User: The target is a BC1872 family protein from Paenibacillus oleatilyticus.

Target sequence: MNEQQVRDMKPGRELDALVAKAMGWTNFSPIDPNCDHAVGVDGYRRNFALDPSDGKQKPFPLYSTDISAAWEVVEKFPLSIIERTEIFVGEVTYTITIYPRSDSDAFYTESSREFPHAVCLAALLALRGEEQQ

Starting minibinder sequence: MKKKIRTKFVVIRKNGKNYDVLFIYDEDTDDLIDARIYPTDDPDFLEVVEIIFKYILRTGIRSVDLTIKFGDRKYDRYIKKKLN

Predicted complex (target, then binder):
Amino acid sequence: MNEQQVRDMKPGRELDALVAKAMGWTNFSPIDPNCDHAVGVDGYRRNFALDPSDGKQKPFPLYSTDISAAWEVVEKFPLSIIERTEIFVGEVTYTITIYPRSDSDAFYTESSREFPHAVCLAALLALRGEEQQ
Amino acid sequence: MKKKIRTKFVVIRKNGKNYDVLFIYDEDTDDLIDARIYPTDDPDFLEVVEIIFKYILRTGIRSVDLTIKFGDRKYDRYIKKKLN
């Protein structure tokens, strides 16, 4: 997935799953974009994965829509700069710049009308870049 | 006449801590005229000030008569910087 494909992703469980993978979650159940999590009529779970912190299968966090979940992602990085810009009344844009390494000036900047969304976009680019050997 | 101002709120998240930065601009010229950092009594305050300088330079924010001062006490710091 290239940078433009990431930037085109909307808030939702597909984006959340990519962030969860980057956060170390594994063993993903099928992704259902229409709910937070569920057990389907077929008895199989939707939007679950293995939490690396305790080894238990759980709903992966709503990273792209829940502010608290988004902050977990922000805390993974040593430095972030968050801007809130209001151009017109009710027209708010959030911009986050993530510096994934404290010993480097490398950074990743993304913007969205929703703060958790901007976090997910910037973090995906930063974490995928840092996963290179 | 009263000067029209515009504000911009920025949060710097560094090593698990939030630093609130209020940028104050002249609305008519779009020049940065002041920056206020909270909390002001944090032991890492000077590092945060450096981050703010880099942010101002990177984003091309224009300032007029901006002078960055570290007061006699680190708790009274305001960010002023001439971009040229």

Model: All the structures and outcomes here are computed predictions, and none is an experimental measurement.

User: What does R13I/I51N do to the starting design? In the binder's first strand, R13 lies against the target's V74 and forms a salt bridge with E75 and a backbone hydrogen bond with S80. The binder's helical I51 rests on the target's L79 and I81.

Model: The mutant scores far below the start, which remains the running best. It has no reliable predicted placement on the target. Losing the salt bridge or putting a polar amide against hydrophobic side chains could each be responsible.

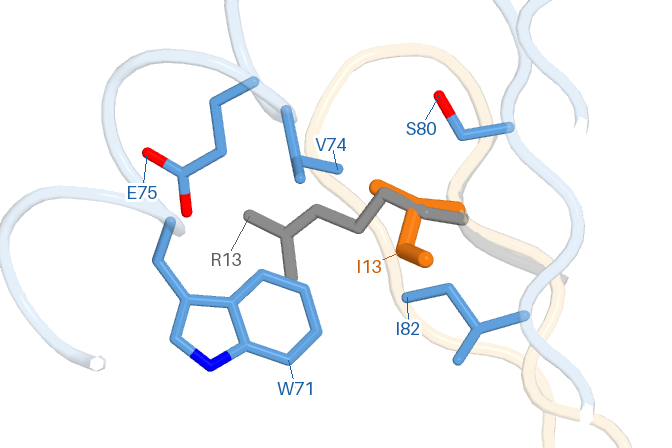
R13I near the target's W71, V74, E75 and S80, with the old side chain gray, the new one orange and target residues blue. Dashes in these pictures mark polar contacts in a single prediction; the text counts only contacts that most of the models share.

User: What about N15L/N18V? The binder's loop residue N15 makes a backbone hydrogen bond with the target's P78, and N18, in the second strand, grazes the target's W71.

Model: This pair falls below the running best, again with no trustworthy pose. Asparagine often suits tight turns, so hydrophobic replacements may distort the loop that meets P78.

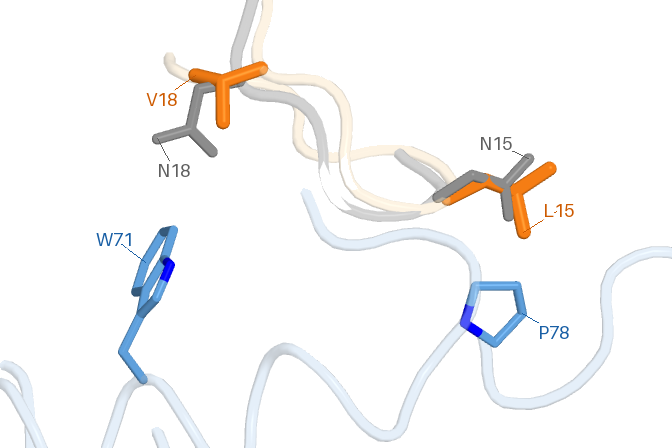
N15L and N18V with the target's W71 and P78.

User: And R13H/K81E? R13 has its salt bridge to the target's E75, while the binder's K81 sits in a loop with no lasting target contact.

Model: It scores above the start and becomes the running best. H13 gives up the salt bridge, keeps the backbone bond to S80, and lies against the target's W71 and V74. The binder's E81 stays clear, while its R58 gains a salt bridge to the target's E83 and a hydrogen bond to T97. A flat ring plausibly suits the W71 surface, though neither mutation is tested alone.

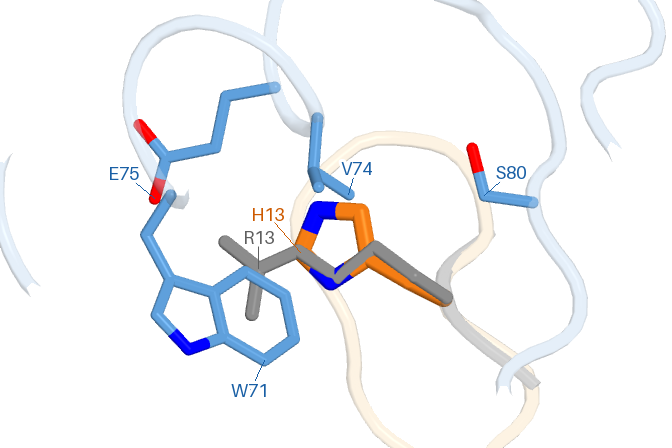
R13H among the target's W71, V74, E75 and S80.

User: How does K8L/I51V fare? K8, in the binder's first strand, forms a salt bridge with the target's E83, and I51 touches the target's L79.

Model: It lands below the running best. L8 only skims the target's E83, R84 and T85, while V51 contacts L79 and I81. The weakened contact with E83 may be the cost, but the smaller valine could also contribute.

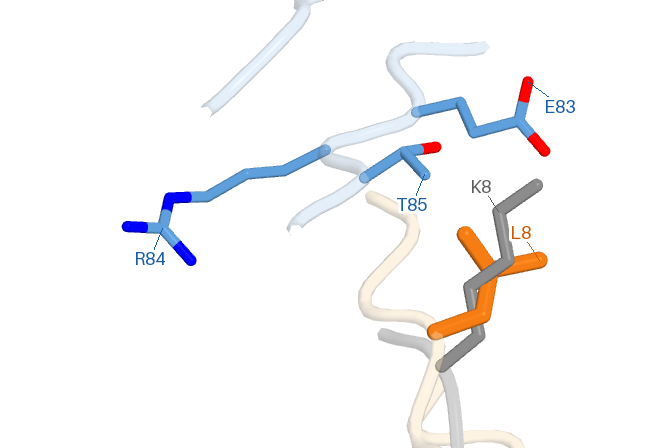
K8L beside the target's E83, R84 and T85.

User: What happens with Y25F? Y25 is in the binder's second strand and makes no consistent contact with the target.

Model: The mutant scores above the running best and replaces it. F25 also stays off the target, and the binder's R58 loses its links to the target's E83 and T97, so the contacts don't explain the gain. Removing the hydroxyl may suit the binder's own fold.

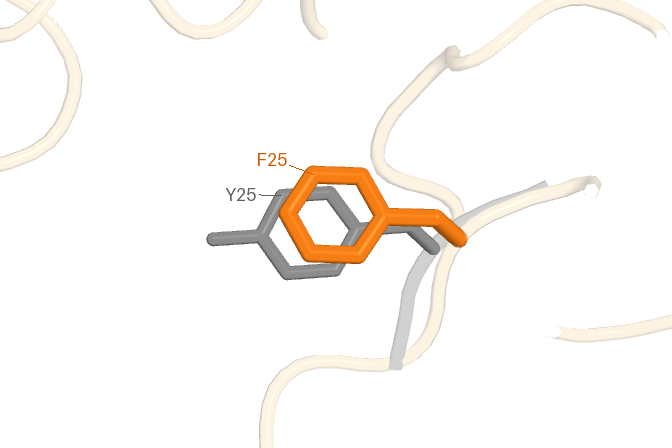
Y25F, with no target residue near enough to be drawn.

User: How about N15Y/R58Y? N15 holds the backbone bond to the target's P78. R58, on the binder's helix, now hydrogen-bonds to the target's Y99 and leans on F107.

Model: That scores far below the running best, and its position on the target is uncertain. Both mutants that replace N15 lose a dependable pose, which hints that the loop needs it, though a rigid ring may also fit poorly where the flexible R58 lies.

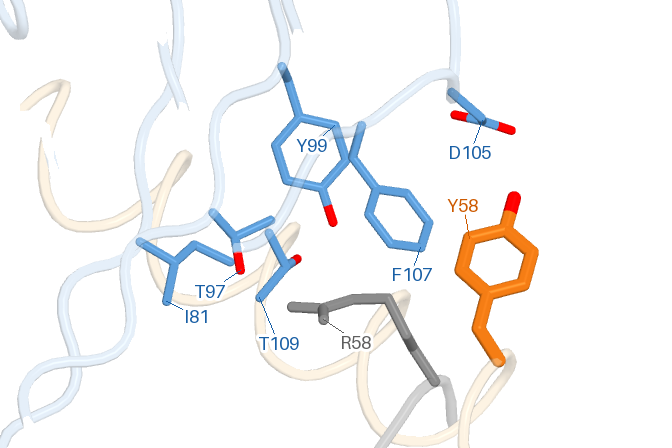
R58Y laid onto the earlier design's pose, near the target's Y99, D105 and F107.

User: What does V10K/Y55K do? The binder's strand residue V10 touches the target's E83. Its helical Y55 lies against the target's I81 and hydrogen-bonds to E83.

Model: The result is far below the running best, with no credible docked arrangement. Lysines might seem to complement E83, but they probably cannot replace the close fit of a compact valine and an aromatic ring.

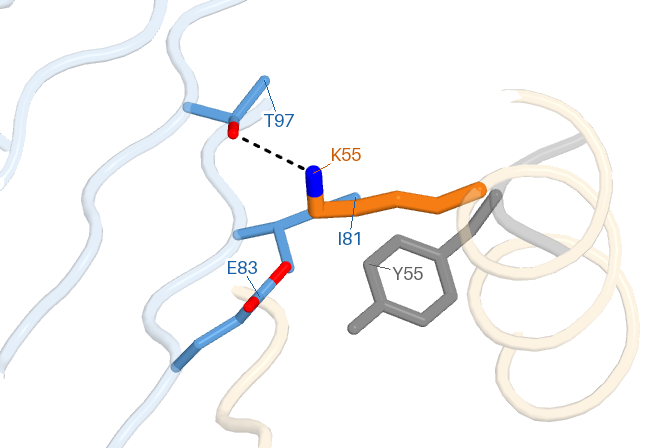
Y55K with the target's I81, E83 and T97.

User: And K8A/F9A? K8 has its salt bridge to the target's E83, and the binder's neighboring F9 only brushes the target's I82, E83 and R84.

Model: Together they score far below the running best. A9 makes a backbone hydrogen bond with R84, but A8 loses E83 and merely grazes R84. Alanine may be too short at position 8, and it also favors strands less than phenylalanine does.

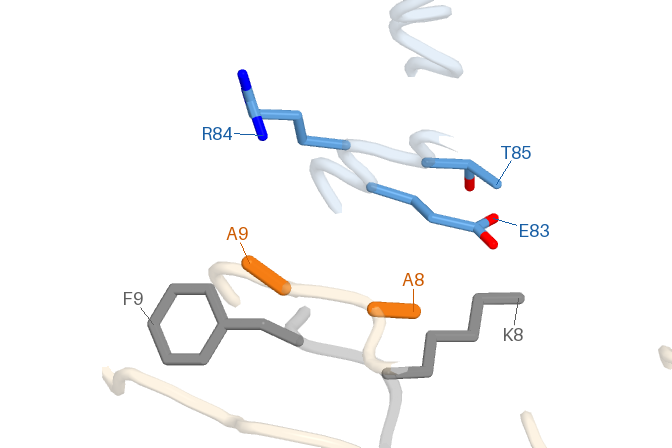
K8A and F9A alongside the target's E83, R84 and T85.

User: What about F9D/V11T/D34E/Y55H? F9 has only those light contacts, V11 pairs its backbone with the target's I82, and Y55 meets the target's I81 and E83. D34, in the binder's third strand, is off the interface.

Model: This mutant scores above the running best, and all four mutations carry forward. D9 makes a backbone hydrogen bond to the target's R84, T11 keeps its backbone bond and now nestles against I82, and H55 preserves the tyrosine's contacts. The binder's E34 remains uninvolved, and its R58 takes over from K54 in a salt bridge to the target's D105. Firmer strand pairing is a plausible reason, but the credit cannot be divided.

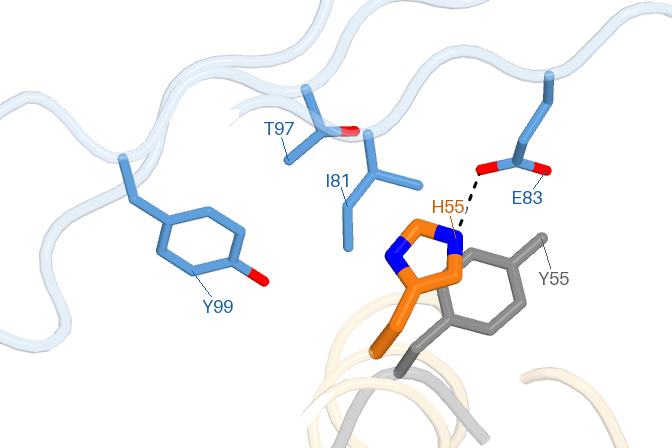
Y55H among the target's I81, E83, T97 and Y99.

User: How does I12V/K14Y compare? Both are in the binder's first strand, where I12 lightly touches the target's L79, S80 and I81, and K14 skims P78 and L79.

Model: It comes out above the running best and takes its place. V12 settles against I81, Y14 rests on L79, and the binder's T59 gains contact with the target's F107. The pair probably covers this hydrophobic stretch more closely.

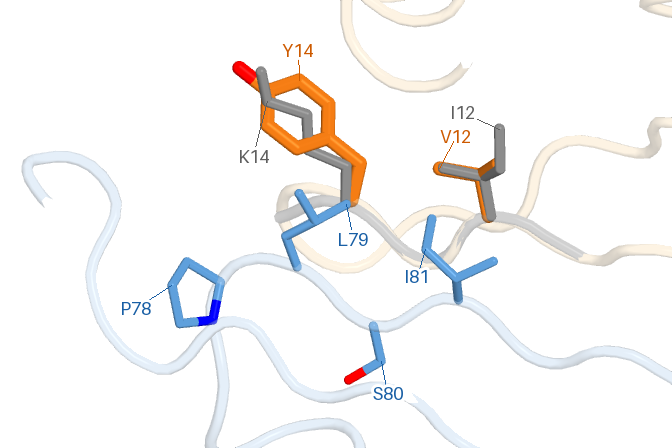
I12V and K14Y beside the target's P78, L79, S80 and I81.

User: What does K8A/D9Y/V12T/R58N do? On the target, K8 contacts E83 and T85, D9 bonds to the R84 backbone, and V12 touches I81. R58 forms its salt bridge with D105 and leans on F107.

Model: It scores far below the running best. A8 loses touch with the target, Y9 and T12 make only glancing contacts, and N58 keeps F107 but loses D105. The binder's strand and helix both seem to loosen, and no single mutation can be blamed.

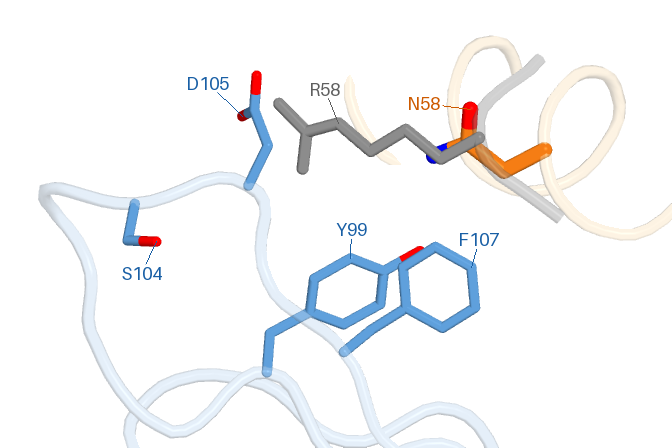
R58N near the target's Y99, S104, D105 and F107.

User: And I51T alone? The binder's I51 lies against the target's L79.

Model: The mutant scores below the running best. T51 still touches L79, and the binder's H13 gains contact with the target's S80, but T59 loses F107. A smaller, polar side chain likely makes a poorer partner for leucine and may shift the helix.

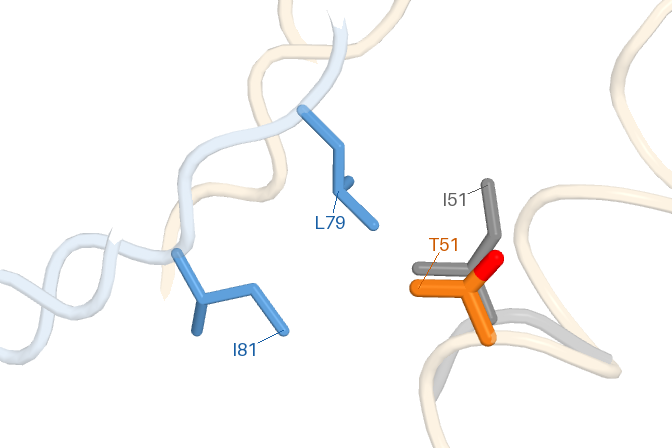
I51T with the target's L79 and I81.

User: What about K8M/Y38D? K8 has its salt bridge with the target's E83 and touches T85. Y38, in the binder's third strand, has no regular target contact.

Model: It scores about level with the running best, so neither mutation is kept. M8 lies along E83 with no salt bridge, and D38 stays off the target. The binder's V12 loses the target's I81, while H13 gains contact with S80. The charge at position 8 appears dispensable.

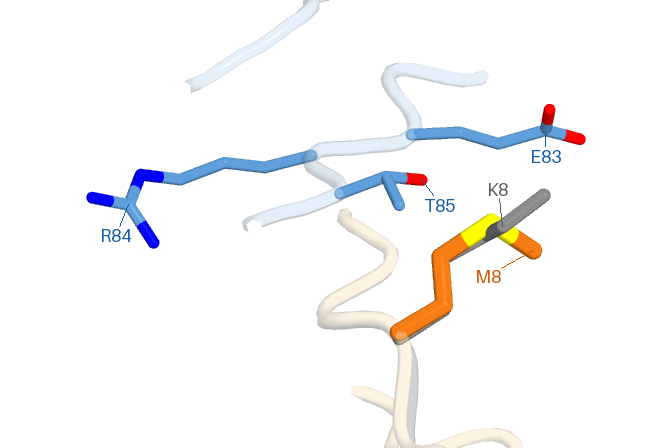
K8M next to the target's E83, R84 and T85.

User: How does K8M/F45A fare? K8 again starts with its E83 and T85 contacts, and F45, on the binder's helix, does not engage the target.

Model: This combination scores above the running best and succeeds it. M8 again rests on the target's E83, A45 makes no steady contact, and V12 again loses I81. The contacts don't account for the gain. The difference from the previous mutant points to F45A helping or Y38D hurting, perhaps through the binder's fold.

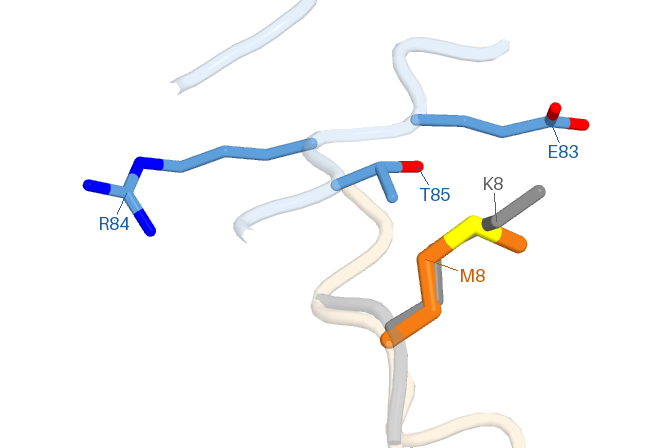
K8M with the target's E83, R84 and T85.

User: And L46E/T59M? Both are on the binder's helix, with L46 off the interface and T59 touching the target's F107.

Model: The mutant roughly ties the running best, which stands. M59 keeps F107 and also reaches the target's T109, while E46 stays clear. The extra reach brings no evident benefit in this pairing.

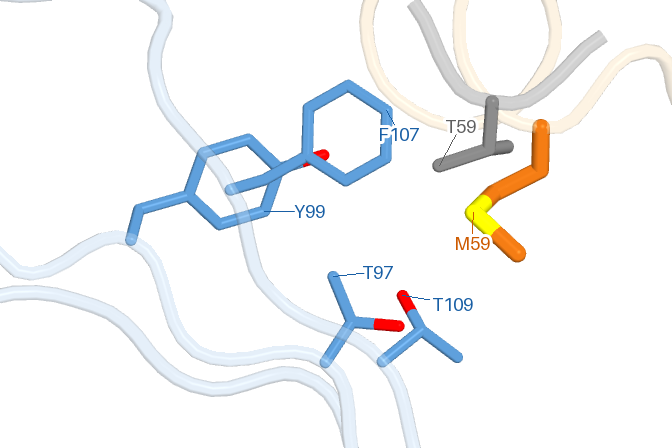
T59M near the target's T97, Y99, F107 and T109.

User: What does I51Y do? I51 still rests on the target's L79.

Model: It drops below the running best, despite adding contacts. Y51 touches the target's L79 and S102, the binder's V12 regains I81, and its K54 meets Y99 and hydrogen-bonds to the S104 backbone. The contacts don't explain the drop, but with threonine also scoring lower, the site seems to prefer a medium-sized, nonpolar side chain.

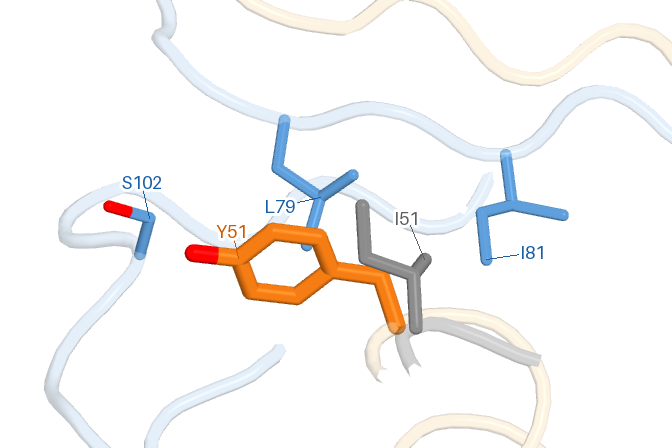
I51Y among the target's L79, I81 and S102.

User: How about D9K/V10E? D9 makes the backbone bond to the target's R84, and V10 lies against the target's E83.

Model: This scores far below the running best, and no pose can be trusted. The mutations put a positive charge near R84 and a negative one near E83, so repulsion is plausible. The mutant with lysine at position 10 also lost its pose, so losing the valine itself may matter.

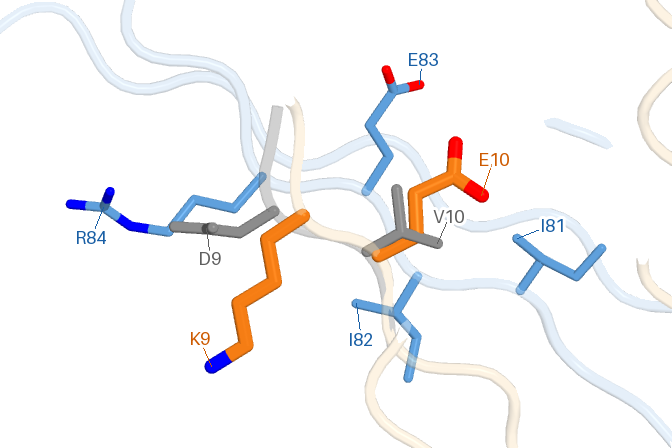
D9K and V10E beside the target's I81, I82, E83 and R84.

User: And T59M/F70L? T59 touches the target's F107, while F70, in the binder's fourth strand, sits outside the interface.

Model: It scores about the same as the running best and is not adopted. M59 keeps the F107 contact, and L70 stays off the target. Threonine and methionine seem to serve similarly at position 59.

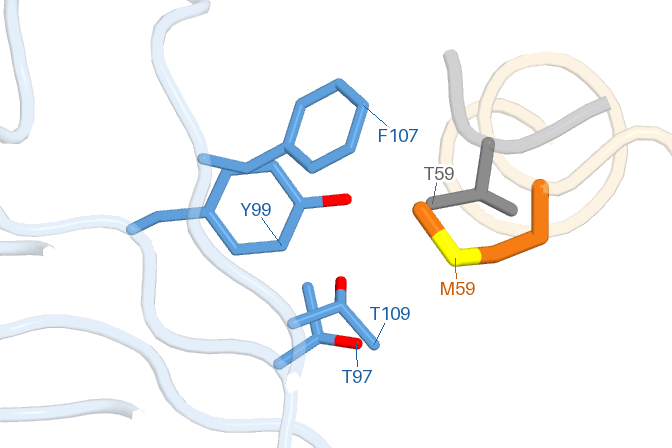
T59M with the target's T97, Y99, F107 and T109.

User: What about D76E/K80S? The binder's D76 is in its fifth strand and its K80 is in a loop, neither in lasting contact with the target.

Model: The score is essentially unchanged, and the running best stays. Neither new residue engages the target, which likely explains the lack of effect.

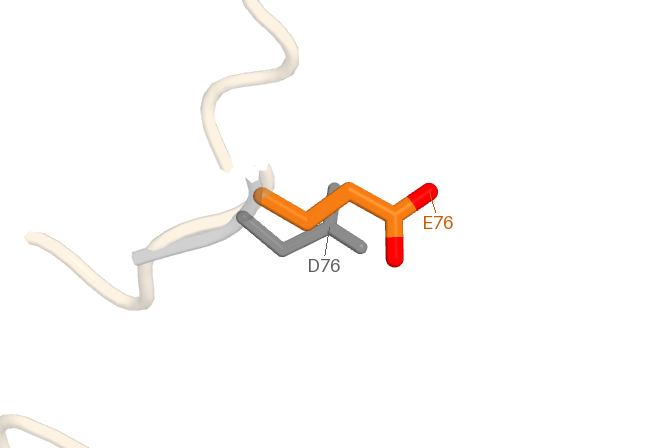
D76E, with no target residue close enough to be drawn.

User: Which design is best overall, and what does this target want from a binder?

Model: The best carries K8M/F9D/V11T/I12V/R13H/K14Y/Y25F/D34E/F45A/Y55H/K81E. It scores far above the start, and its interface is predicted with confidence.

Final sequence: MKKKIRTMDVTVHYNGKNYDVLFIFDEDTDDLIEARIYPTDDPDALEVVEIIFKHILRTGIRSVDLTIKFGDRKYDRYIKEKLN

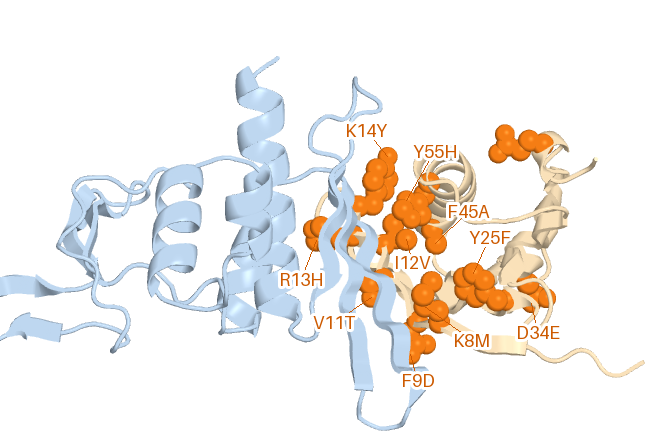
The whole final complex, with the target pale blue, the binder pale orange and side chains that differ from the start as orange spheres.

The predictions favor a binder strand paired along the target's own, with backbone hydrogen bonds from D9, T11, H13 and N15 to the target's R84, I82, S80 and P78. On that strand they favor a long, flexible side chain at position 8 and valine at 10 against the target's E83, histidine at 13 against W71 and V74, and tyrosine at 14 over L79. The binder's N15 and N18 are best retained, the latter resting on W71.

On the binder's helix, they favor isoleucine at 51 against the target's L79, and a hydrogen-bonding ring at 55, where histidine touches I81 and T97 and bonds to E83 and Y99. Arginine at 58 reaches the target's D105 and F107, and either threonine or methionine at 59 covers F107.

They disfavor threonine or tyrosine at binder position 51. Less certainly, because these mutations come in combinations, they disfavor alanine at 8, a charge at 10, hydrophobic residues at 15, lysine at 55 and replacing R58. The starting salt bridges at 8 and 13 appear unnecessary, and extra contacts alone do not ensure a better predicted binder.